# Minibinder variants against a DUF6980 domain

The target was a DUF6980 domain-containing protein from a Candidatus Paracaedibacteraceae bacterium. Its site combined hydrophobic helical surfaces with a short strand and polar loops. All structures and binding outcomes here were computed, not measured.

Target: MSQRILDLHEFFDKYPFKNQRNDFCCQDIYQQLLEQEVALYYNDTLRSFGIKILDGGTSYQQITYCPWCGNKLPKDVRDKFFDIIYDELNLDGPDDPKLPEEFKSREWWVKRGL

Starting 66-residue minibinder: QSEILKEAEELAIEFYKKMVKLYKSKGLNEGKEFFYEDGTLKSKNVYKSKEYNFFYNYFLKELLKQ

In silico complex, binder last:
């Protein structure tokens, strides 16, 4: 009973999941993102990587290159997201209660082939 | 359904929810669609995910050592 892994961090140290997504340039950035104490952040709705601002919220400073593999990170989709929200859907912003569910994850930009 | 299989499922769901919580803290939204806001199961599609099945097989193996 007491020998099984009860902590998710300990689990991932022994059994790291393989990256299966093309929005991650390498296995290292995927694994480092999942490290609880590494201040890497990835807004998957906007496809934007950054260094997390440690203020208790979700603010981050965007980065352009992967610090592990050196490749340029994918171009974010922030401008397209807000163009759709305001111009196509006529919403009041990303917190509008009418926001379709696909815009609360990467789903909207995957579906649109971006 | 044996008691061990049911326990492995419950532990795997618990771990999956912890993973979704970690994902959210990092900006990832994968997996949140399977649960209501109170954490109860919303969709049986969670049982098809590779992550759930990895947790399930880990816990089943550990429980069978008992």
């Amino acid at each position: 009973m007491s020998q099984r892994i009860l902590d998710l961090h300990e689990f991932f140290d022994k059994y790291p999941f393989k990256n299966q997504r093309n929005d991650f340039c390498c296995q290292d950035i995927y694994q480092q993102l999942l490290e609880q104490e590494v201040a890497l952040y990835y807004n998957d709705t906007l496809r934007s990587f950054g260094i997390k601002i440690l203020d208790g919220g979700t603010s981050y400073q965007q980065i352009t290159y992967c610090p592990w593999c050196g490749n340029k990170l994918p171009k974010d989709v922030r401008d397209k997201f807000f163009d759709i929200i305001y111009d196509e859907l006529n919403l009041d912003g990303p917190d509008d209660p009418k926001l379709p569910e696909e815009f609360k994850s990467r789903e909207w930009w995957v579906k649109r082939g971006l | 359904q044996s008691e061990i299989l049911k326990e492995a499922e419950e532990l795997a769901i618990e771990f999956y929810k912890k993973m979704v919580k970690l994902y959210k803290s990092k900006g990832l939204n994968e997996g949140k669609e399977f649960f209501y806001e109170d954490g109860t199961l919303k969709s049986k599609n969670v049982y098809k995910s590779k992550e759930y099945n990895f947790f399930y097989n880990y816990f089943l193996k550990e429980l069978l050592k008992q």

Initially, binder helices 1 and 3 covered target L8, F11, F12, F17 and L34, while the loop following helix 1 ran past target Y42 and D44. Each variant was built on the incumbent, the best design so far, and compared with it.

## K26D + E30Y + Q66L

With K26D + E30Y + Q66L, the modelled complex seemed far more loosely bound. No reliable pose emerged. Binder K26 had hydrogen-bonded to the backbone of target E35 and V38, and E30 had paired with target R21. A short, acidic aspartate probably could not serve those carbonyls, and tyrosine lacked the charge for a salt bridge.

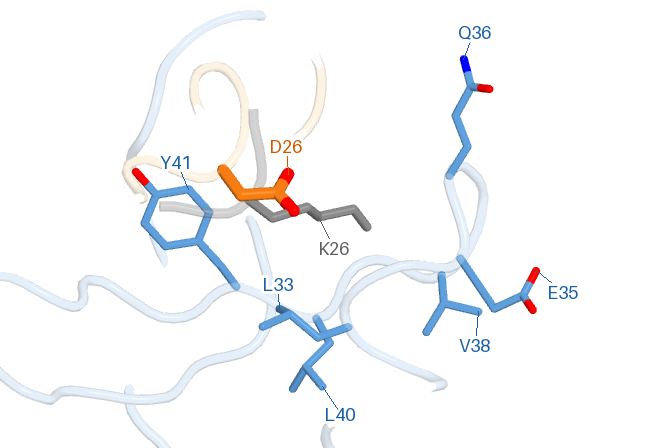
K26D overlaid on the earlier pose near target L33, E35 and V38, with the old side chain gray, the new orange and target residues blue. Here and below, any dashes link polar atoms that lie close in one sampled model; the discussion ignores those that don't recur across predictions.

## E14D + K18N + L28M

Carrying E14D + K18N + L28M, the binder was predicted to interact more strongly and became the incumbent. In the loop, M28 retained leucine's packing on target L33, Y42 and D44, while D14 and N18 made no persistent contact. The contacts did not clearly explain the gain.

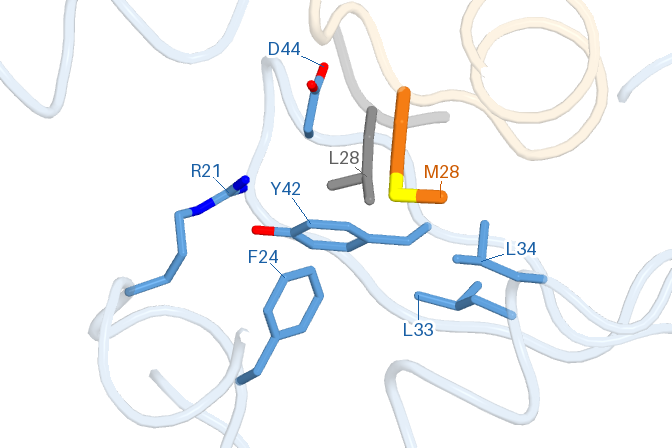
L28M beside target L33, Y42 and D44.

## L22V + Y23D + K32M + F59V

Variant L22V + Y23D + K32M + F59V was predicted to be strongly affinity-lowering. Its placement was uncertain. Binder L22 and Y23 had covered target L34, where less bulk and an added charge plausibly fitted poorly. Methionine also could not reproduce lysine's side-chain hydrogen bonding near target K104.

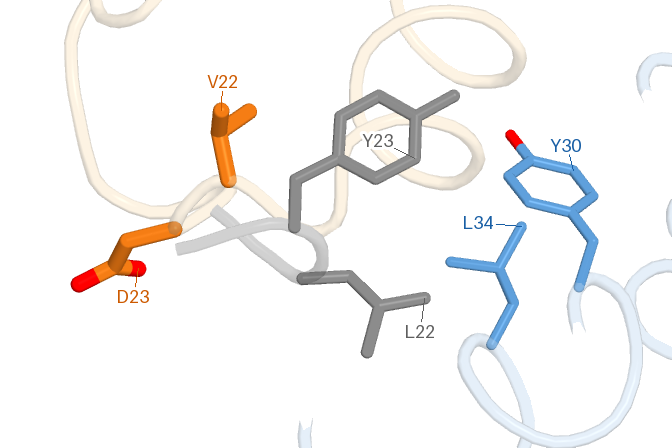
Y23D and L22V overlaid on the earlier pose near target Y30 and L34.

## L22Y + N29K + E30F + F59A

With L22Y + N29K + E30F + F59A, modelled binding appeared much looser. The binder found no dependable position. Its N29 had hydrogen-bonded to target D44 and its E30 had paired with target R21, so loop disruption may have contributed.

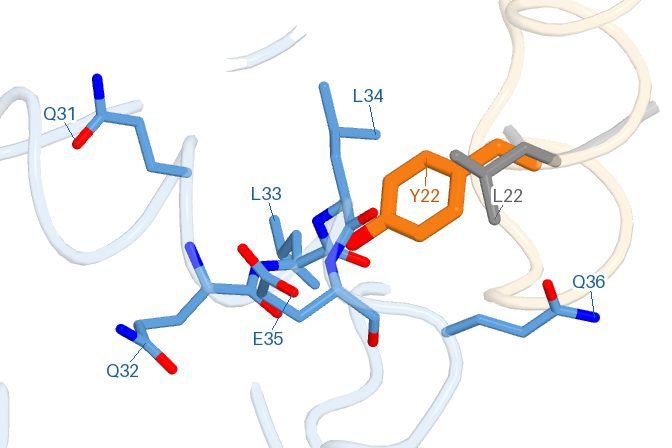
L22Y overlaid on the earlier pose near target L33, L34 and E35.

## Y23F + Y58R

Carrying Y23F + Y58R, the binder roughly matched the incumbent in predicted strength, and neither replacement was kept. F23 lost the hydrogen bond to target Y30 but added packing on target F12. In helix 3, R58 turned packing on target E10 into a salt bridge. Gains and losses may have cancelled.

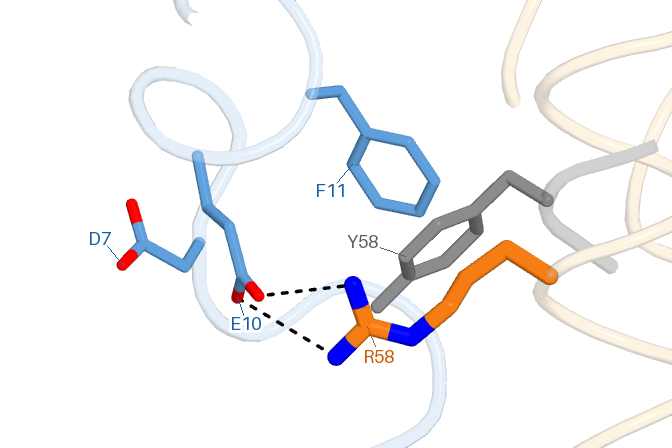
Y58R beside target D7, E10 and F11.

## M19L + G27L + E30G + Y58S

Variant M19L + G27L + E30G + Y58S sharply lowered predicted affinity. No credible arrangement was obtained. Binder G27 had shared a backbone hydrogen bond with target D44, possibly in a conformation that favored glycine. The replacements also removed the charge facing target R21 and the ring against target E10.

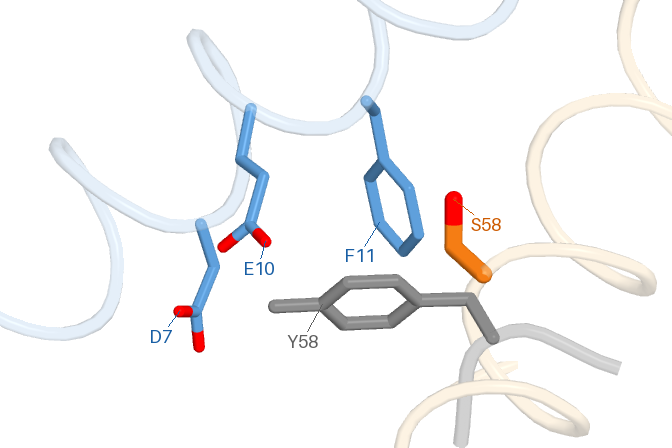
Y58S overlaid on the earlier pose near target E10 and F11.

## M19F + G27N + Y58Q + F59L

With M19F + G27N + Y58Q + F59L, the predicted complex seemed far looser. The binder shifted, with F19 adding contact with target F12, and Q58 and L59 reaching target F11. However, N27 rested on target Y41 instead of bonding to D44. The extra packing apparently did not offset the disturbed loop.

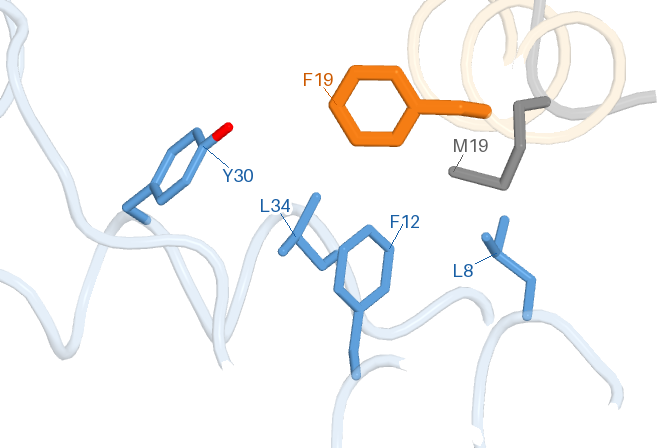
M19F beside target L8, F12 and L34.

## M19W + G27L + Y58R

Carrying M19W + G27L + Y58R, the binder had a much weaker predicted interaction. Its pose was unresolved. Y58R had been tolerated earlier, so suspicion fell on the loss of the loop glycine or on tryptophan crowding target L8 and L34.

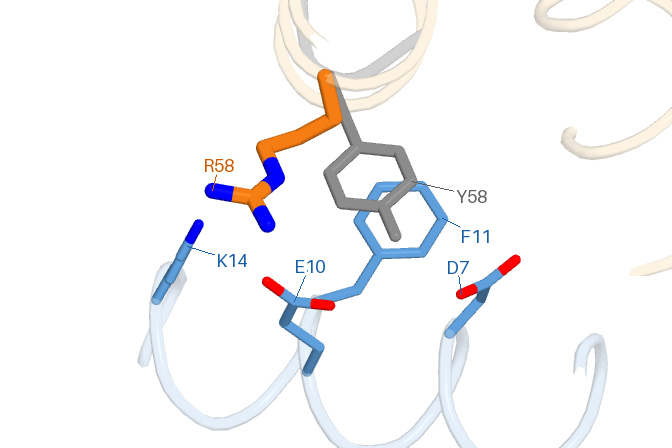
Y58R overlaid on the earlier pose near target E10, F11 and K14.

## Y23L + K26P + E30P + F54L

Variant Y23L + K26P + E30P + F54L was computed to be severely affinity-lowering. Docking was unreliable. Proline lacks both an amine side chain and a backbone NH, so it probably dismantled binder K26's bonds around target E35 and Y42. The side chains bonding to target Y30 and R21 were also removed.

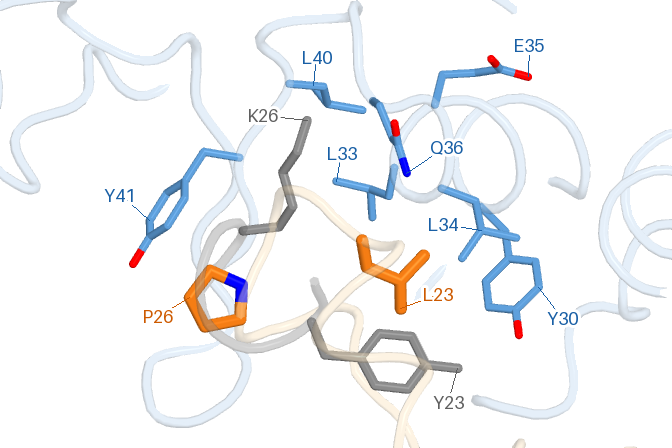
K26P and Y23L near target Y30, L33, E35 and L40.

## A12L + F15Y + N29P + F54M

With A12L + F15Y + N29P + F54M, the modelled association looked far weaker. No pose could be trusted. Proline may have distorted the loop where binder N29 had bonded to target D44, although the replacements could not be separated.

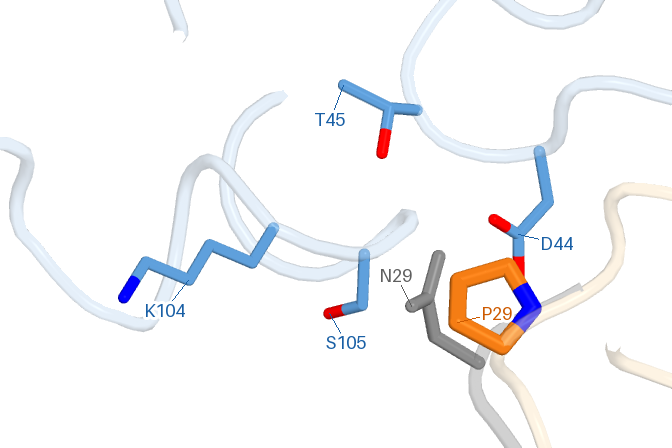
N29P near target D44 and S105.

## S25F + N29G

Carrying S25F + N29G, the binder was expected to interact much more weakly. It lacked a well-defined pose. Binder S25 had only grazed target Y41 and K52, and a ring may not have fitted there. Glycine removed the side-chain bond to target D44, but either replacement could have been responsible.

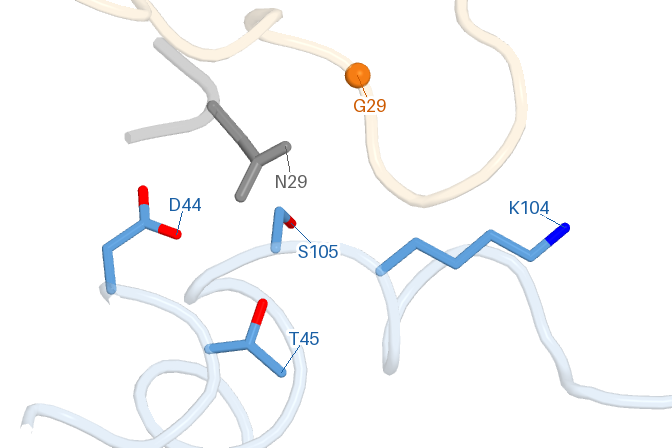
N29G overlaid on the earlier pose near target D44 and S105.

## L22W + K26R

Variant L22W + K26R was predicted to be affinity-lowering. W22 extended from target L34 to E35 and Q36 and hydrogen-bonded to the L33 backbone. R26 gained backbone partners at target Q36 and L40 but lost its L33 contacts, and binder M19 left L34. The broader guanidinium group may have fitted less well than lysine's amine.

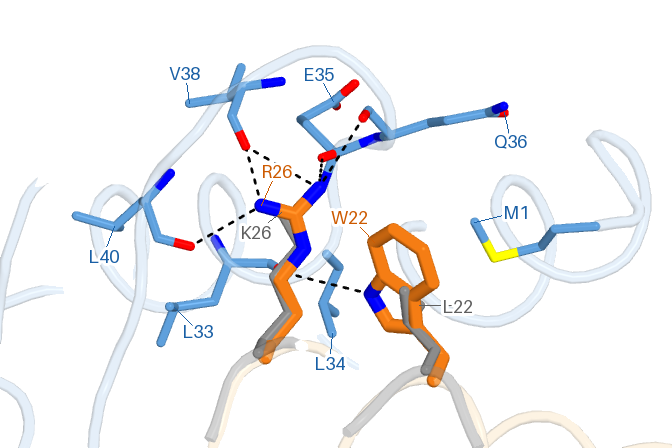
K26R and L22W beside target L33, L34, E35 and Q36.

## S2K + F15Q + K50Q + F54M

With S2K + F15Q + K50Q + F54M, the modelled complex seemed more tightly bound, and this variant became the incumbent. The pose shifted, and marginal contacts became hydrogen bonds: Q15 bonded to the backbone of target L6, and Q50 to that of K18 and N19. Flexible M54 lay among target F11, F12, Y15 and F17, where phenylalanine had met F11 and K14. K2 made no lasting contact. The interface changes plausibly acted together.

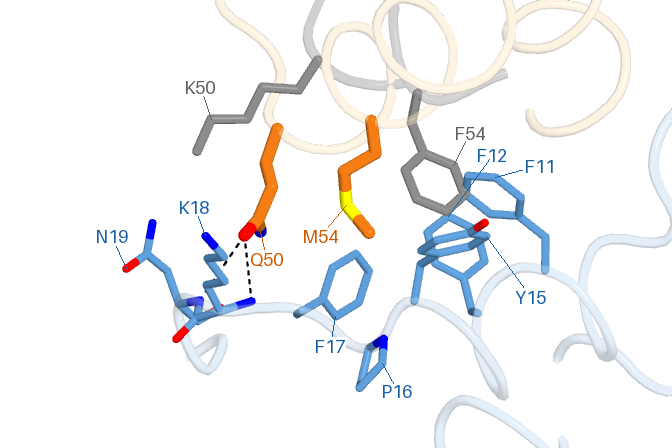
F54M and K50Q beside target F11, F12, Y15, F17, K18 and N19.

## Y23A + M28Q + E51D + F55I

Carrying Y23A + M28Q + E51D + F55I, the binder fell far below the incumbent in predicted strength. Its position was indeterminate. The original side chains had met target Y30, Y42, R21 and the L8/F11/F12 patch, respectively. Smaller or more polar substitutes probably eroded these contacts.

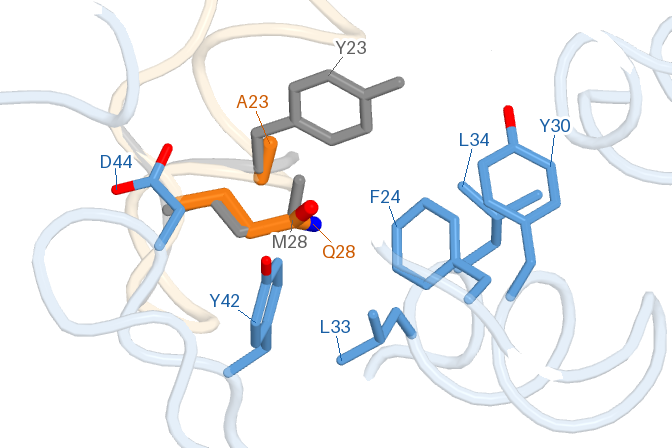
M28Q and Y23A near target Y30, Y42 and D44.

## S25D + F59M

Variant S25D + F59M greatly reduced computed affinity. M59 still packed on target L6 and D25 remained peripheral, while binder L22 lost contact with target L34 and Q36. These modest changes did not explain so large a drop.

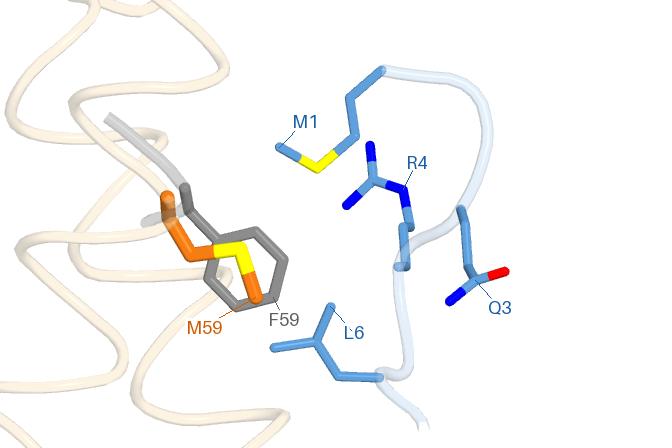
F59M beside target R4 and L6.

## L22W + N29G

With L22W + N29G, the predicted complex seemed tighter, and the variant became the incumbent. W22 kept leucine's contacts with target L8, L34 and Q36, reached E35 and hydrogen-bonded to the L33 backbone, as an indole NH can. G29 preserved the backbone bond to target D44. Both replacements had appeared in weaker variants, suggesting that their earlier partners or the earlier pose had been the obstacle.

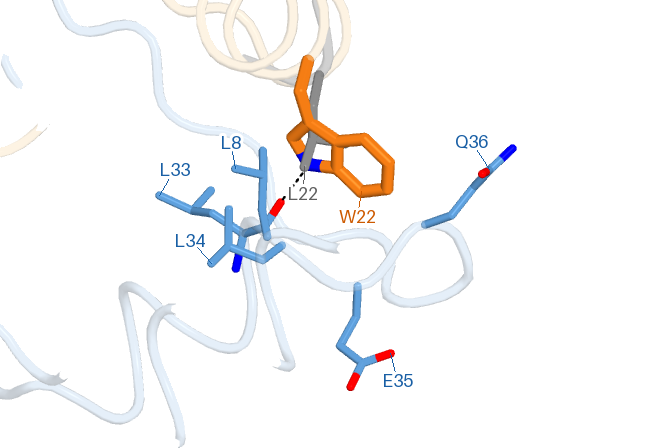
L22W beside target L8, L33, L34, E35 and Q36.

## E7A + Q15Y + G29D

Carrying E7A + Q15Y + G29D, the binder was predicted to interact far more weakly. No convincing complex emerged. Tyrosine may have broken binder Q15's bond to the target L6 backbone, and aspartate may have been repelled by target D44.

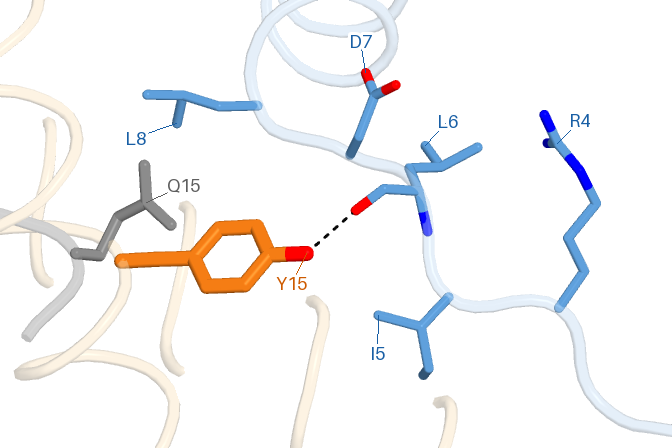
Q15Y near target I5, L6 and L8.

## The final design

The best design came from L22W + N29G and also retained S2K + E14D + F15Q + K18N + L28M + K50Q + F54M. It was predicted to bind far better than the start, with a confidently modelled interface.

Final sequence: QKEILKEAEELAIDQYKNMVKWYKSKGMGEGKEFFYEDGTLKSKNVYKSQEYNMFYNYFLKELLKQ

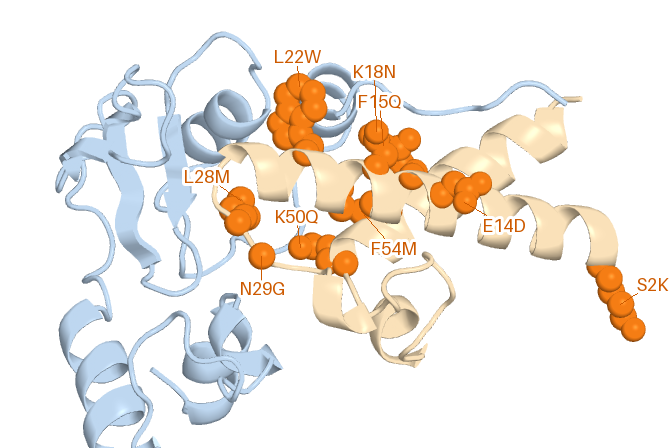
The final complex, with the target pale blue, the binder pale orange and side chains differing from the start as orange spheres.

## What the predictions favored

The predictions favored hydrophobic binder residues M19, M54, F55 and Y58 over target L8, F11, F12, Y15 and F17, with W22 on target L34 and M28 on target Y42. Hydrogen-bond donors surrounded this packing: binder Q15, K26 and Q50 engaged exposed target backbone, and Y23 engaged target Y30. Acidic binder E30 and E51 paired with target R21, and a loop with glycines at 27 and 29 ran past target D44.

Because replacements always came in groups, individual preferences remained inferences. The predictions argued against replacing binder K26, G27 or E30, placing proline or charge at 29, putting a ring or an acid at 25, and introducing tyrosine at 15.